Student: The target is the putative N-acetyltransferase YafP from Rhodobacterales, possibly just one domain of it: MPWLPVVHSADEDLWFFSTIVIPAENVWVARDGSDVAGFVSANEGWLNHLYVDPGYWRRGIGSELLSEARADADELQLWTFQRNTDARRFYAAHGFDECELTDGQDNEERTPDVRMVWVRRR

The starting nanobody is: QVQLQESGGGLVQAGESLRLSCAASGGTLRDYSLGWFRQAPGKEREFVASIRGRVEIIYAMDFVKGRFTISRDNSKNTLYLQMNSLKPEDTAVYYCAADPNGSRGYSASFFDYWGQGTQVTVSS

Computed backbone of the complex, before any changes:
């Protein structure tokens, strides 16, 4: 579950996380003035984080961030928990297919997850 | 018809900071995809960072991540690049660029308008 645990004065925490803590990933940050509204990170075909601050939900920011992460990619894949129906619905609406369901015994949370895959249509 | 002009370059020592500015005339930058590129002698022009959209989506390449910050001020119709912790390998001519079509990606071919460039030289 890749997101920052605290979001108050979120611009410092999210900016610091996106620009300092994950140096090996490609990171896109959405800002509204001085506020950080969300971010997405990807590396080697994996979409590792997609976070939108709750105060900015329902403004299309998640879709815009995903579009940025996909711009130069031919495919992306991700894991999300099976119980996270909002995330599964979001990714399905953006062309990801659920490809592998697990009972979660091998993840840190011991929670059923699902691998979802998007492939650029040719 | 947008015309772009960079400023703020110069000679600095490694570890220091510079802020580049890119002023626009003949049009507004508000809805454009905006970017900074750089070109060192004998090398191809390379993408550095971009900012796009009304909710400003910012991306920077790995070699400058954590050190460079792109921003804009729509009231001044100006794009900025804050460059911190500068290294000799950052020495290059820096160009600002604008794409009115809002394309996503890092290729210079997506950008229709270009400034003339400003030299940044970082000595060790």
């Amino acid at each position: 579950m890749p997101w920052l645990p605290v979001v108050h004065s979120a611009d410092e925490d999210l900016w610091f996380f996106s620009t300092i803590v994950i140096p090996a990933e490609n990171v896109w940050v959405a800002r509204d003035g001085s506020d950080v509204a969300g971010f997405v990170s990807a590396n080697e075909g994996w979409l590792n984080h997609l976070y939108v601050d709750p105060g900015y939900w329902r403004r299309g920011i998640g879709s815009e961030l995903l579009s940025e992460a996909r711009a130069d990619a031919d495919e992306l894949q991700l894991w999300t928990f099976q119980r996270n129906t909002d995330a599964r619905r979001f990714y399905a609406a953006h062309g990801f297919d659920e490809c592998e369901l697990t009972d979660g015994q091998d993840n840190e949370e011991r929670t059923p997850d699902v691998r979802m895959v998007w492939v650029r249509r040719r | 018809q947008v015309q772009l002009q960079e400023s703020g370059g110069g000679l600095v020592q490694a570890g220091e900071s510079l802020r580049l500015s890119c002023a626009a005339s003949g049009g507004t930058l508000r809805d454009y995809s905006l970017g900074w590129f750089r070109q060192a002698p004998g090398k191809e022009r390379e993408f550095v960072a971009s900012i796009r959209g009304r909710v400003e989506i910012i991306y920077a390449m790995d070699f400058v991540k954590g050190r460079f910050t792109i921003s804009r001020d729509n009231s001044k119709n100006t794009l900025y690049l804050q460059m911190n912790s500068l290294k000799p390998e950052d020495t290059a001519v820096y160009y600002c660029a604008a794409d009115p079509n809002g394309s996503r990606g890092y290729s210079a071919s997506f950008f229709d308008y270009w400034g003339q460039g400003t030299q940044v030289t970082v000595s060790s």

Where do they meet?

Tutor: The site spans target strand residues 26–31, the stretch before them, and the helix carrying I61, E64, L65 and E68. The binder's CDR2 runs along the strand, while its CDR3 reaches the helix. Numbering is sequential along each chain. All structures and binding outcomes here are computer predictions, not measurements.

Student: Each variant is compared with the best design so far, the parent sequence. What happens with binder edits I51P, I57A and G105I?

Tutor: Predicted binding is reduced. In CDR2, I51 has no steady contact, but I57 nestles against target W28, A30, E64, L65 and E68. CDR3's G105 only grazes the target. Alanine would fill less space and proline could distort the backbone, but the variant cannot be placed reliably, and no single edit can be blamed.

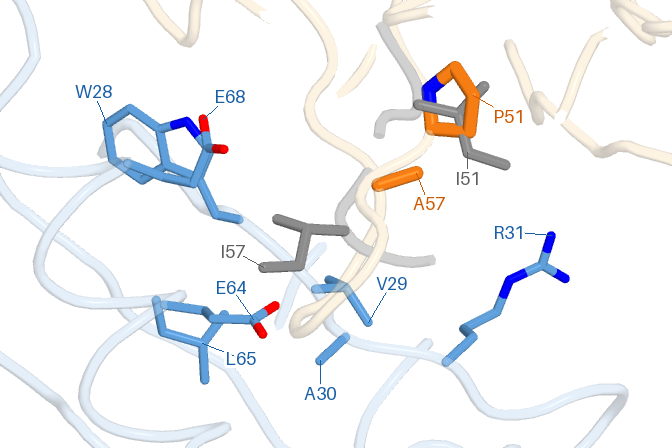
I57A and I51P, overlaid on the parent's pose near target W28, A30 and L65, with old side chains gray, new ones orange and target residues blue. These views use one predicted model apiece and draw its polar contacts as dashes; the text counts only contacts that most of the models share.

Student: What about I57L alone?

Tutor: It ranks lower, with no dependable binding position. Leucine is as large and greasy as isoleucine but branches farther from the backbone, so shape probably matters between the target's strand and helix.

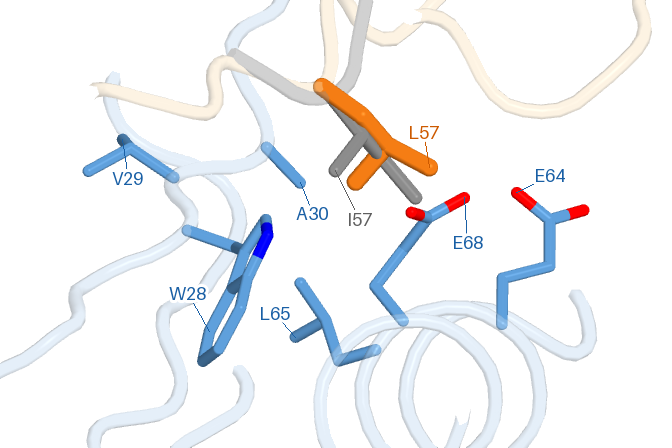
I57L beside target W28, A30, L65 and E68.

Student: And E56R, also in CDR2?

Tutor: That is predicted to bind worse. E56 forms a backbone-to-backbone hydrogen bond with target R31. Arginine could keep that bond, but its positive charge may be unwelcome beside R31. The variant's placement is too uncertain to confirm this.

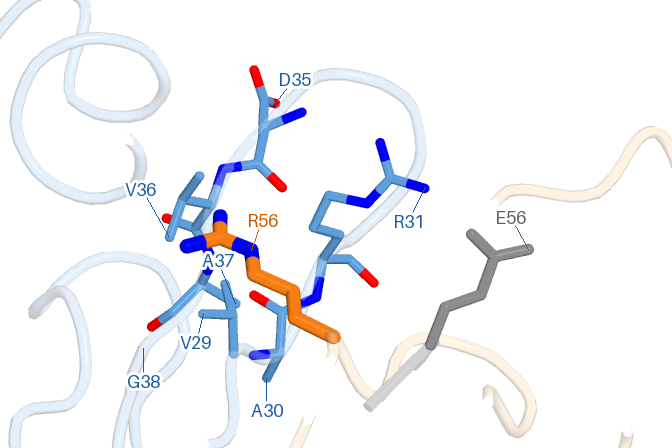
E56R, overlaid on the parent's pose near target V29, A30 and R31.

Student: How do I57V, Y59F and Y106F fare together?

Tutor: They come out behind in the prediction, without a clear docking position. Valine shortens the well-buried residue 57. Phenylalanine removes the hydroxyl from binder Y59, which hydrogen-bonds to target N26 and rests against N26, V27 and W28. CDR3's Y106 only brushes the target. Their effects cannot be separated.

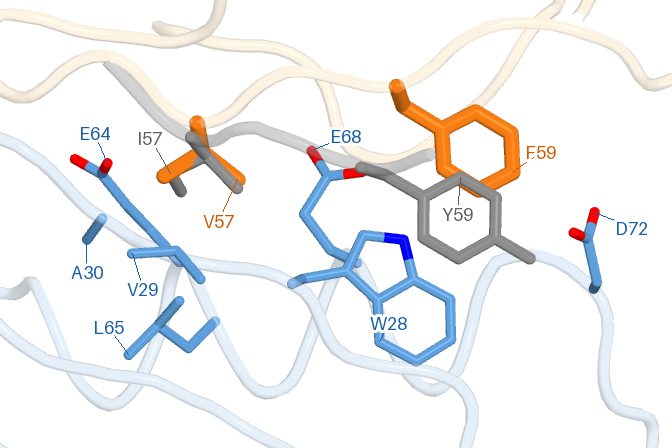
I57V and Y59F near target W28, A30 and L65.

Student: What about R52P, R104T and Y106F?

Tutor: This variant ranks lower. Binder R52 in CDR2 and R104 in CDR3 both form salt bridges with target E68, and R104 also leans on S67. No trustworthy complex emerges. Removing both positive charges is a plausible cause, though the proline or Y106F could contribute.

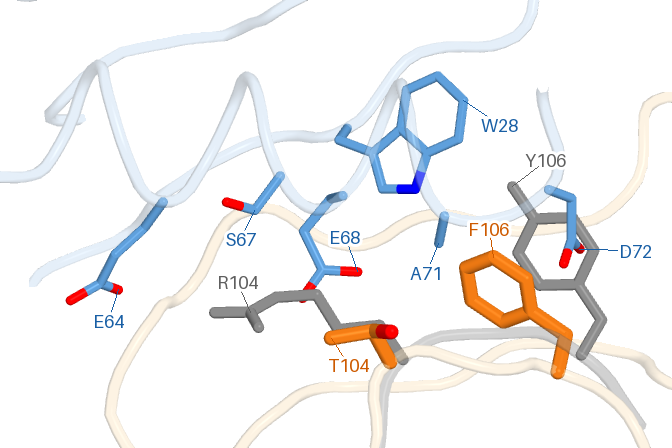
R104T and Y106F, overlaid on the parent's pose near target S67, E68 and D72.

Student: Does E56Y change anything?

Tutor: It is predicted to be damaging, and leaves the binding arrangement unresolved. Tyrosine is neutral, so repulsion cannot explain both this and E56R. Losing the acid near target R31, or adding bulk, would fit both.

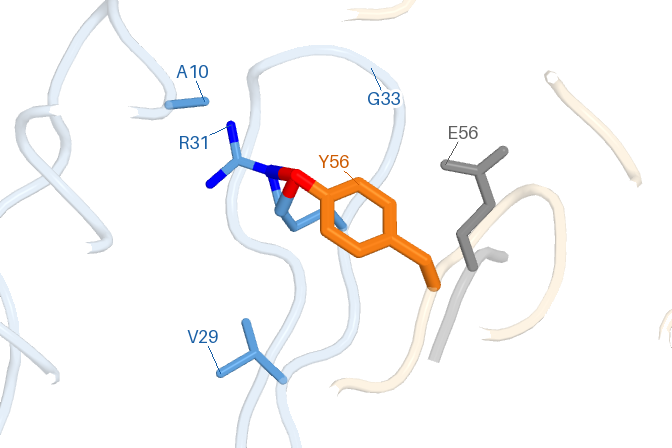
E56Y near target V29, R31 and G33.

Student: And I58T?

Tutor: Predicted binding is reduced. In CDR2, I58 pairs its backbone with target V29 and lays its side chain against R31. Threonine offers less nonpolar surface, which may cost something in this parent sequence, but the model finds no convincing fit to inspect.

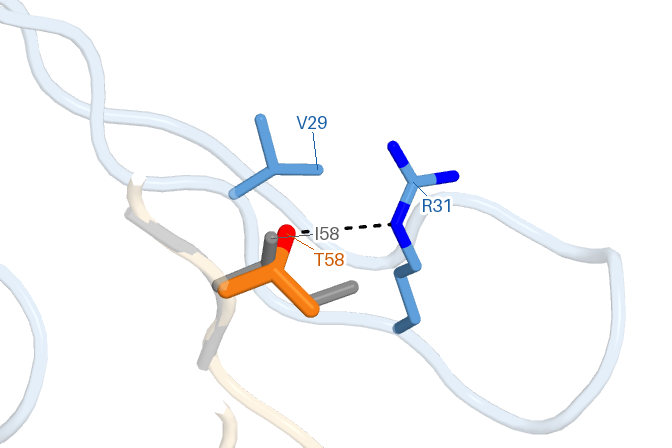
I58T beside target V29 and R31.

Student: What does R52Y do?

Tutor: It comes out behind in the prediction, with its placement uncertain. Tyrosine cannot reproduce the salt bridge from R52 to target E68, which suggests that the charge is useful.

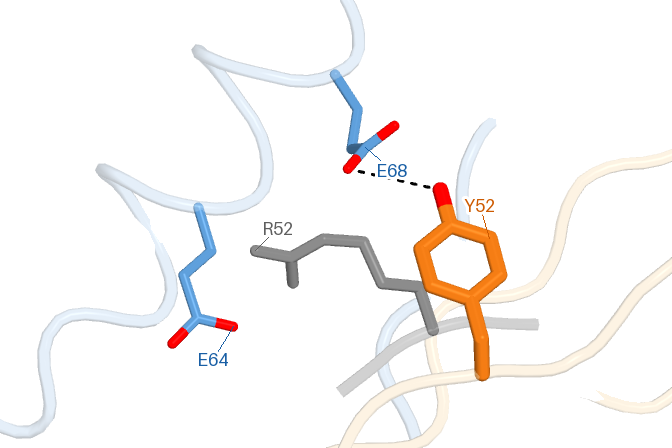
R52Y near target E64 and E68.

Student: How about Y59L?

Tutor: The variant is predicted to bind worse and has no reliable geometry. Leucine lacks both the hydroxyl for bonding to target N26 and the flat ring for lying against W28. Either loss could matter.

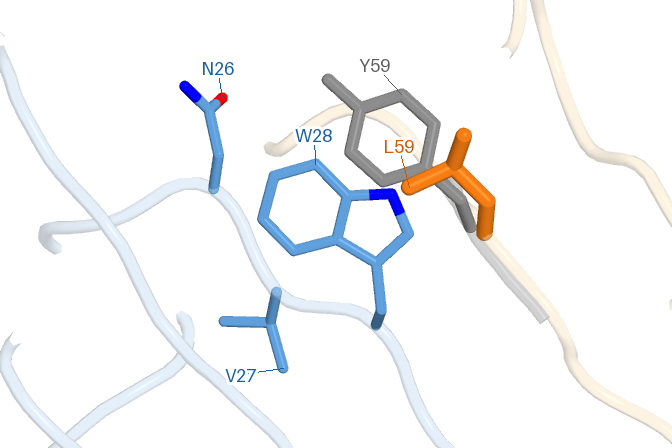
Y59L beside target N26, V27 and W28.

Student: What happens with V55F, E56D and I58T, all in CDR2?

Tutor: Predicted binding is improved, and this becomes the parent sequence. V55 touches target A30 and I61, whereas F55 spreads over target R59, G60, I61 and E64. The backbone bond to R31 now comes from F55, and D56 only skims the strand. T58 keeps the backbone bond to V29 but loses the packing on R31. Binder R104 also gains contact with target A71.

The larger ring is a tempting explanation, but no variant isolates it. Since I58T alone ranks lower, its effect is either outweighed or changed by its neighbours.

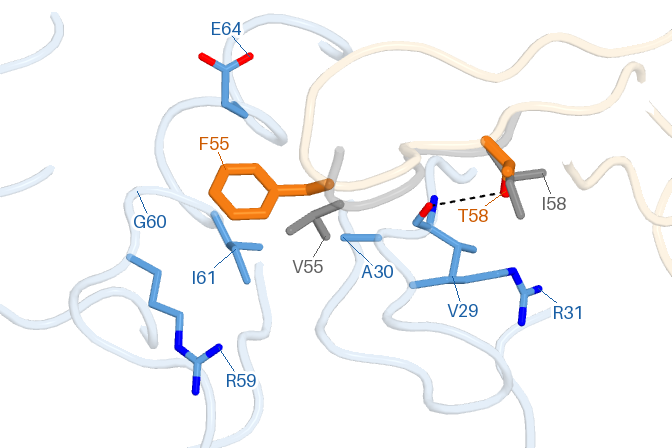
V55F and I58T among target V29, R31, R59, I61 and E64.

Student: From there, what about R52F, T58E and R104K?

Tutor: The variant ranks far lower, and no credible complex forms in the model. Phenylalanine cannot replace R52's salt bridge to target E68. Lysine keeps the charge of R104 but lacks the broad, forked tip suited to bridging E64 and E68. Glutamate adds a charge where T58 pairs with target V29. Any of these could contribute.

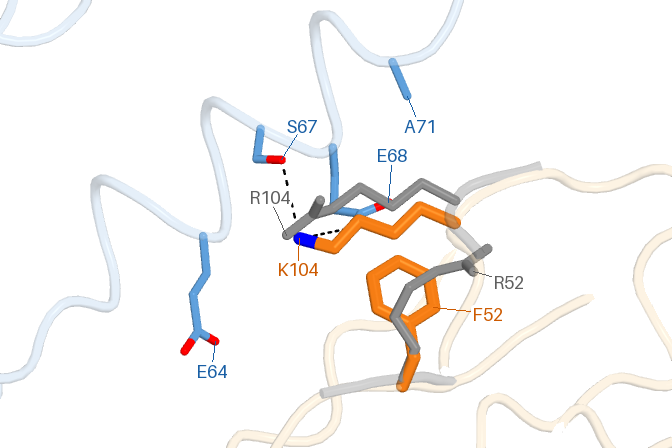
R104K and R52F near target E64, S67, E68 and A71.

Student: And G105R in CDR3?

Tutor: It is predicted to be advantageous and is carried forward. Neither glycine nor arginine holds a steady target contact here, so the contacts don't explain the gain. A less flexible loop or longer-range attraction to the acidic helix is possible.

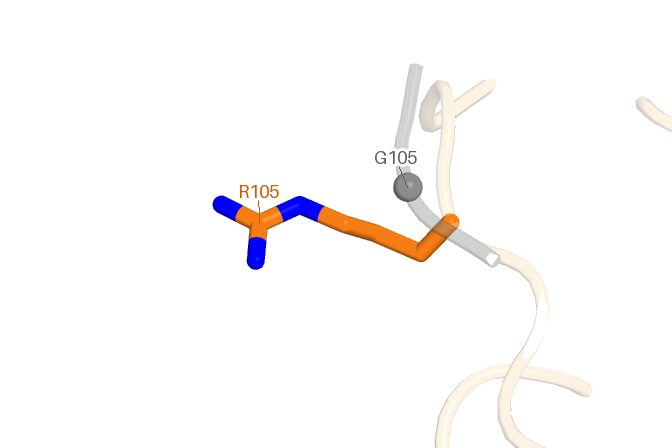
G105R, with no target residue near enough to be drawn.

Student: How does T58Y fare?

Tutor: It ranks lower. Tyrosine keeps threonine's backbone bond to target V29 and adds packing on V29 and R31, while binder I70 gains a backbone hydrogen bond to R31. The contacts give no reason for the drop: touching more of the target need not improve a prediction.

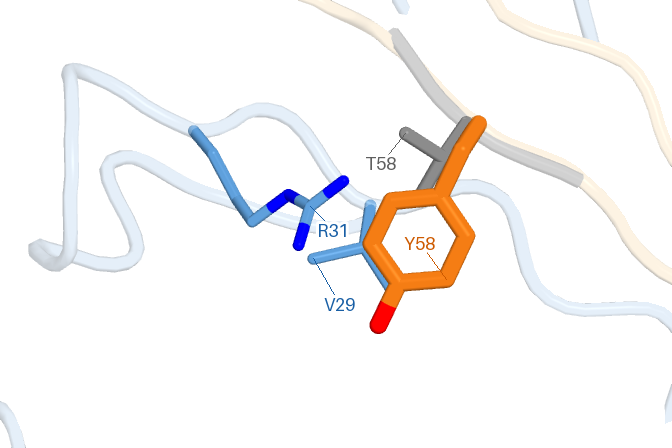
T58Y beside target V29 and R31.

Student: What if D56E restores the original glutamate?

Tutor: Predicted binding is reduced. Both acids only graze target V29, A30 and R31, with glutamate also reaching G33. Their charge is the same, so the shorter side chain seems to suit this loop better, though the contacts don't show why.

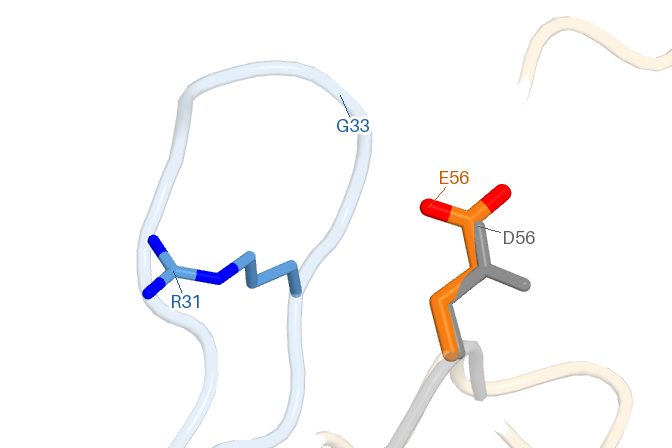
D56E near target R31 and G33.

Student: What about Y106K?

Tutor: It comes out ahead in the prediction and joins the parent sequence. Binder Y106 hydrogen-bonds to target W28, and K106 trades that for a salt bridge with target D72. Lysine probably benefits from extending the charge pairing along this acidic face.

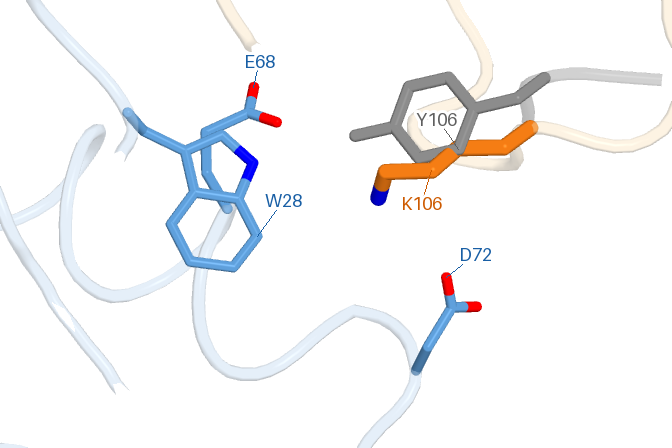
Y106K near target W28, E68 and D72.

Student: And F55L, D56N and T58I together?

Tutor: This variant is predicted to bind far worse, and its position on the target is undetermined. Leucine removes the ring that covers target R59, I61 and E64, asparagine removes the charge near R31, and isoleucine returns to the position paired with V29. These modest-looking edits cannot be judged individually.

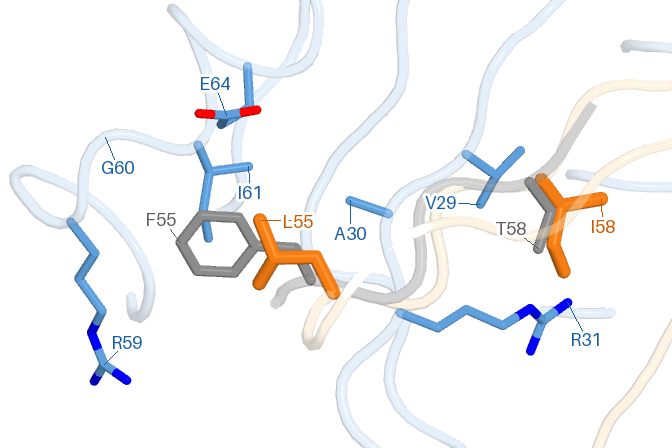
F55L and T58I near target V29, R31, R59 and I61.

Student: What does D56G do alone?

Tutor: It ranks far lower. Glycine makes the same glancing contact with target V29, A30 and R31 as aspartate, so the contacts don't account for it. Bulk cannot be the problem here. Perhaps the short acid steadies the loop or complements R31 at a distance.

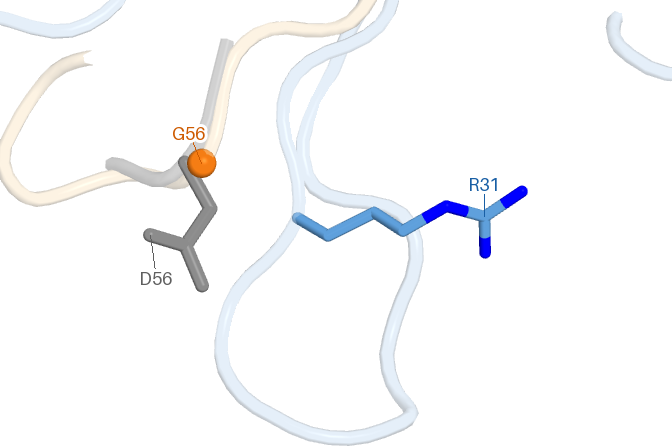
D56G near target R31.

Student: Which design is best overall?

Tutor: The one carrying V55F, E56D, I58T, G105R and Y106K. It ranks far higher than the start, with a moderately confident predicted interface: QVQLQESGGGLVQAGESLRLSCAASGGTLRDYSLGWFRQAPGKEREFVASIRGRFDITYAMDFVKGRFTISRDNSKNTLYLQMNSLKPEDTAVYYCAADPNGSRRKSASFFDYWGQGTQVTVSS

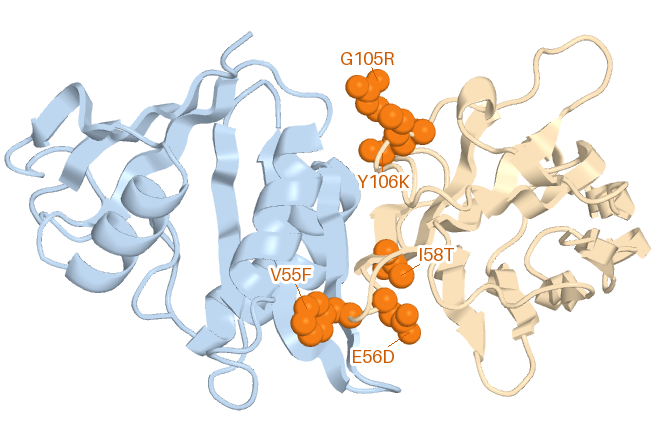
The whole final complex, with the target pale blue, the binder pale orange and side chains differing from the start as orange spheres.

Student: So what does this target want from a binder?

Tutor: The predictions favor a CDR2 that pairs with the target strand, through the backbones of binder F55 and T58 to target R31 and V29. They favor isoleucine at binder position 57, between target W28, A30 and L65, and tyrosine at 59, against N26 and W28. Phenylalanine at 55 covers target I61, though its benefit appears only alongside D56 and T58. Binder R54 and framework K65 add hydrogen bonds to the target's backbone, but neither is tested by an edit.

The target's acidic E64, E68 and D72 call for positive partners: R52, R104 and K106. Two binder residues matter despite little or no contact, a short acid at 56 and arginine at 105.

The predictions argue against reshaping I57, replacing Y59 with leucine, removing the charges facing the helix, enlarging T58 to tyrosine, or putting a long side chain or glycine at 56.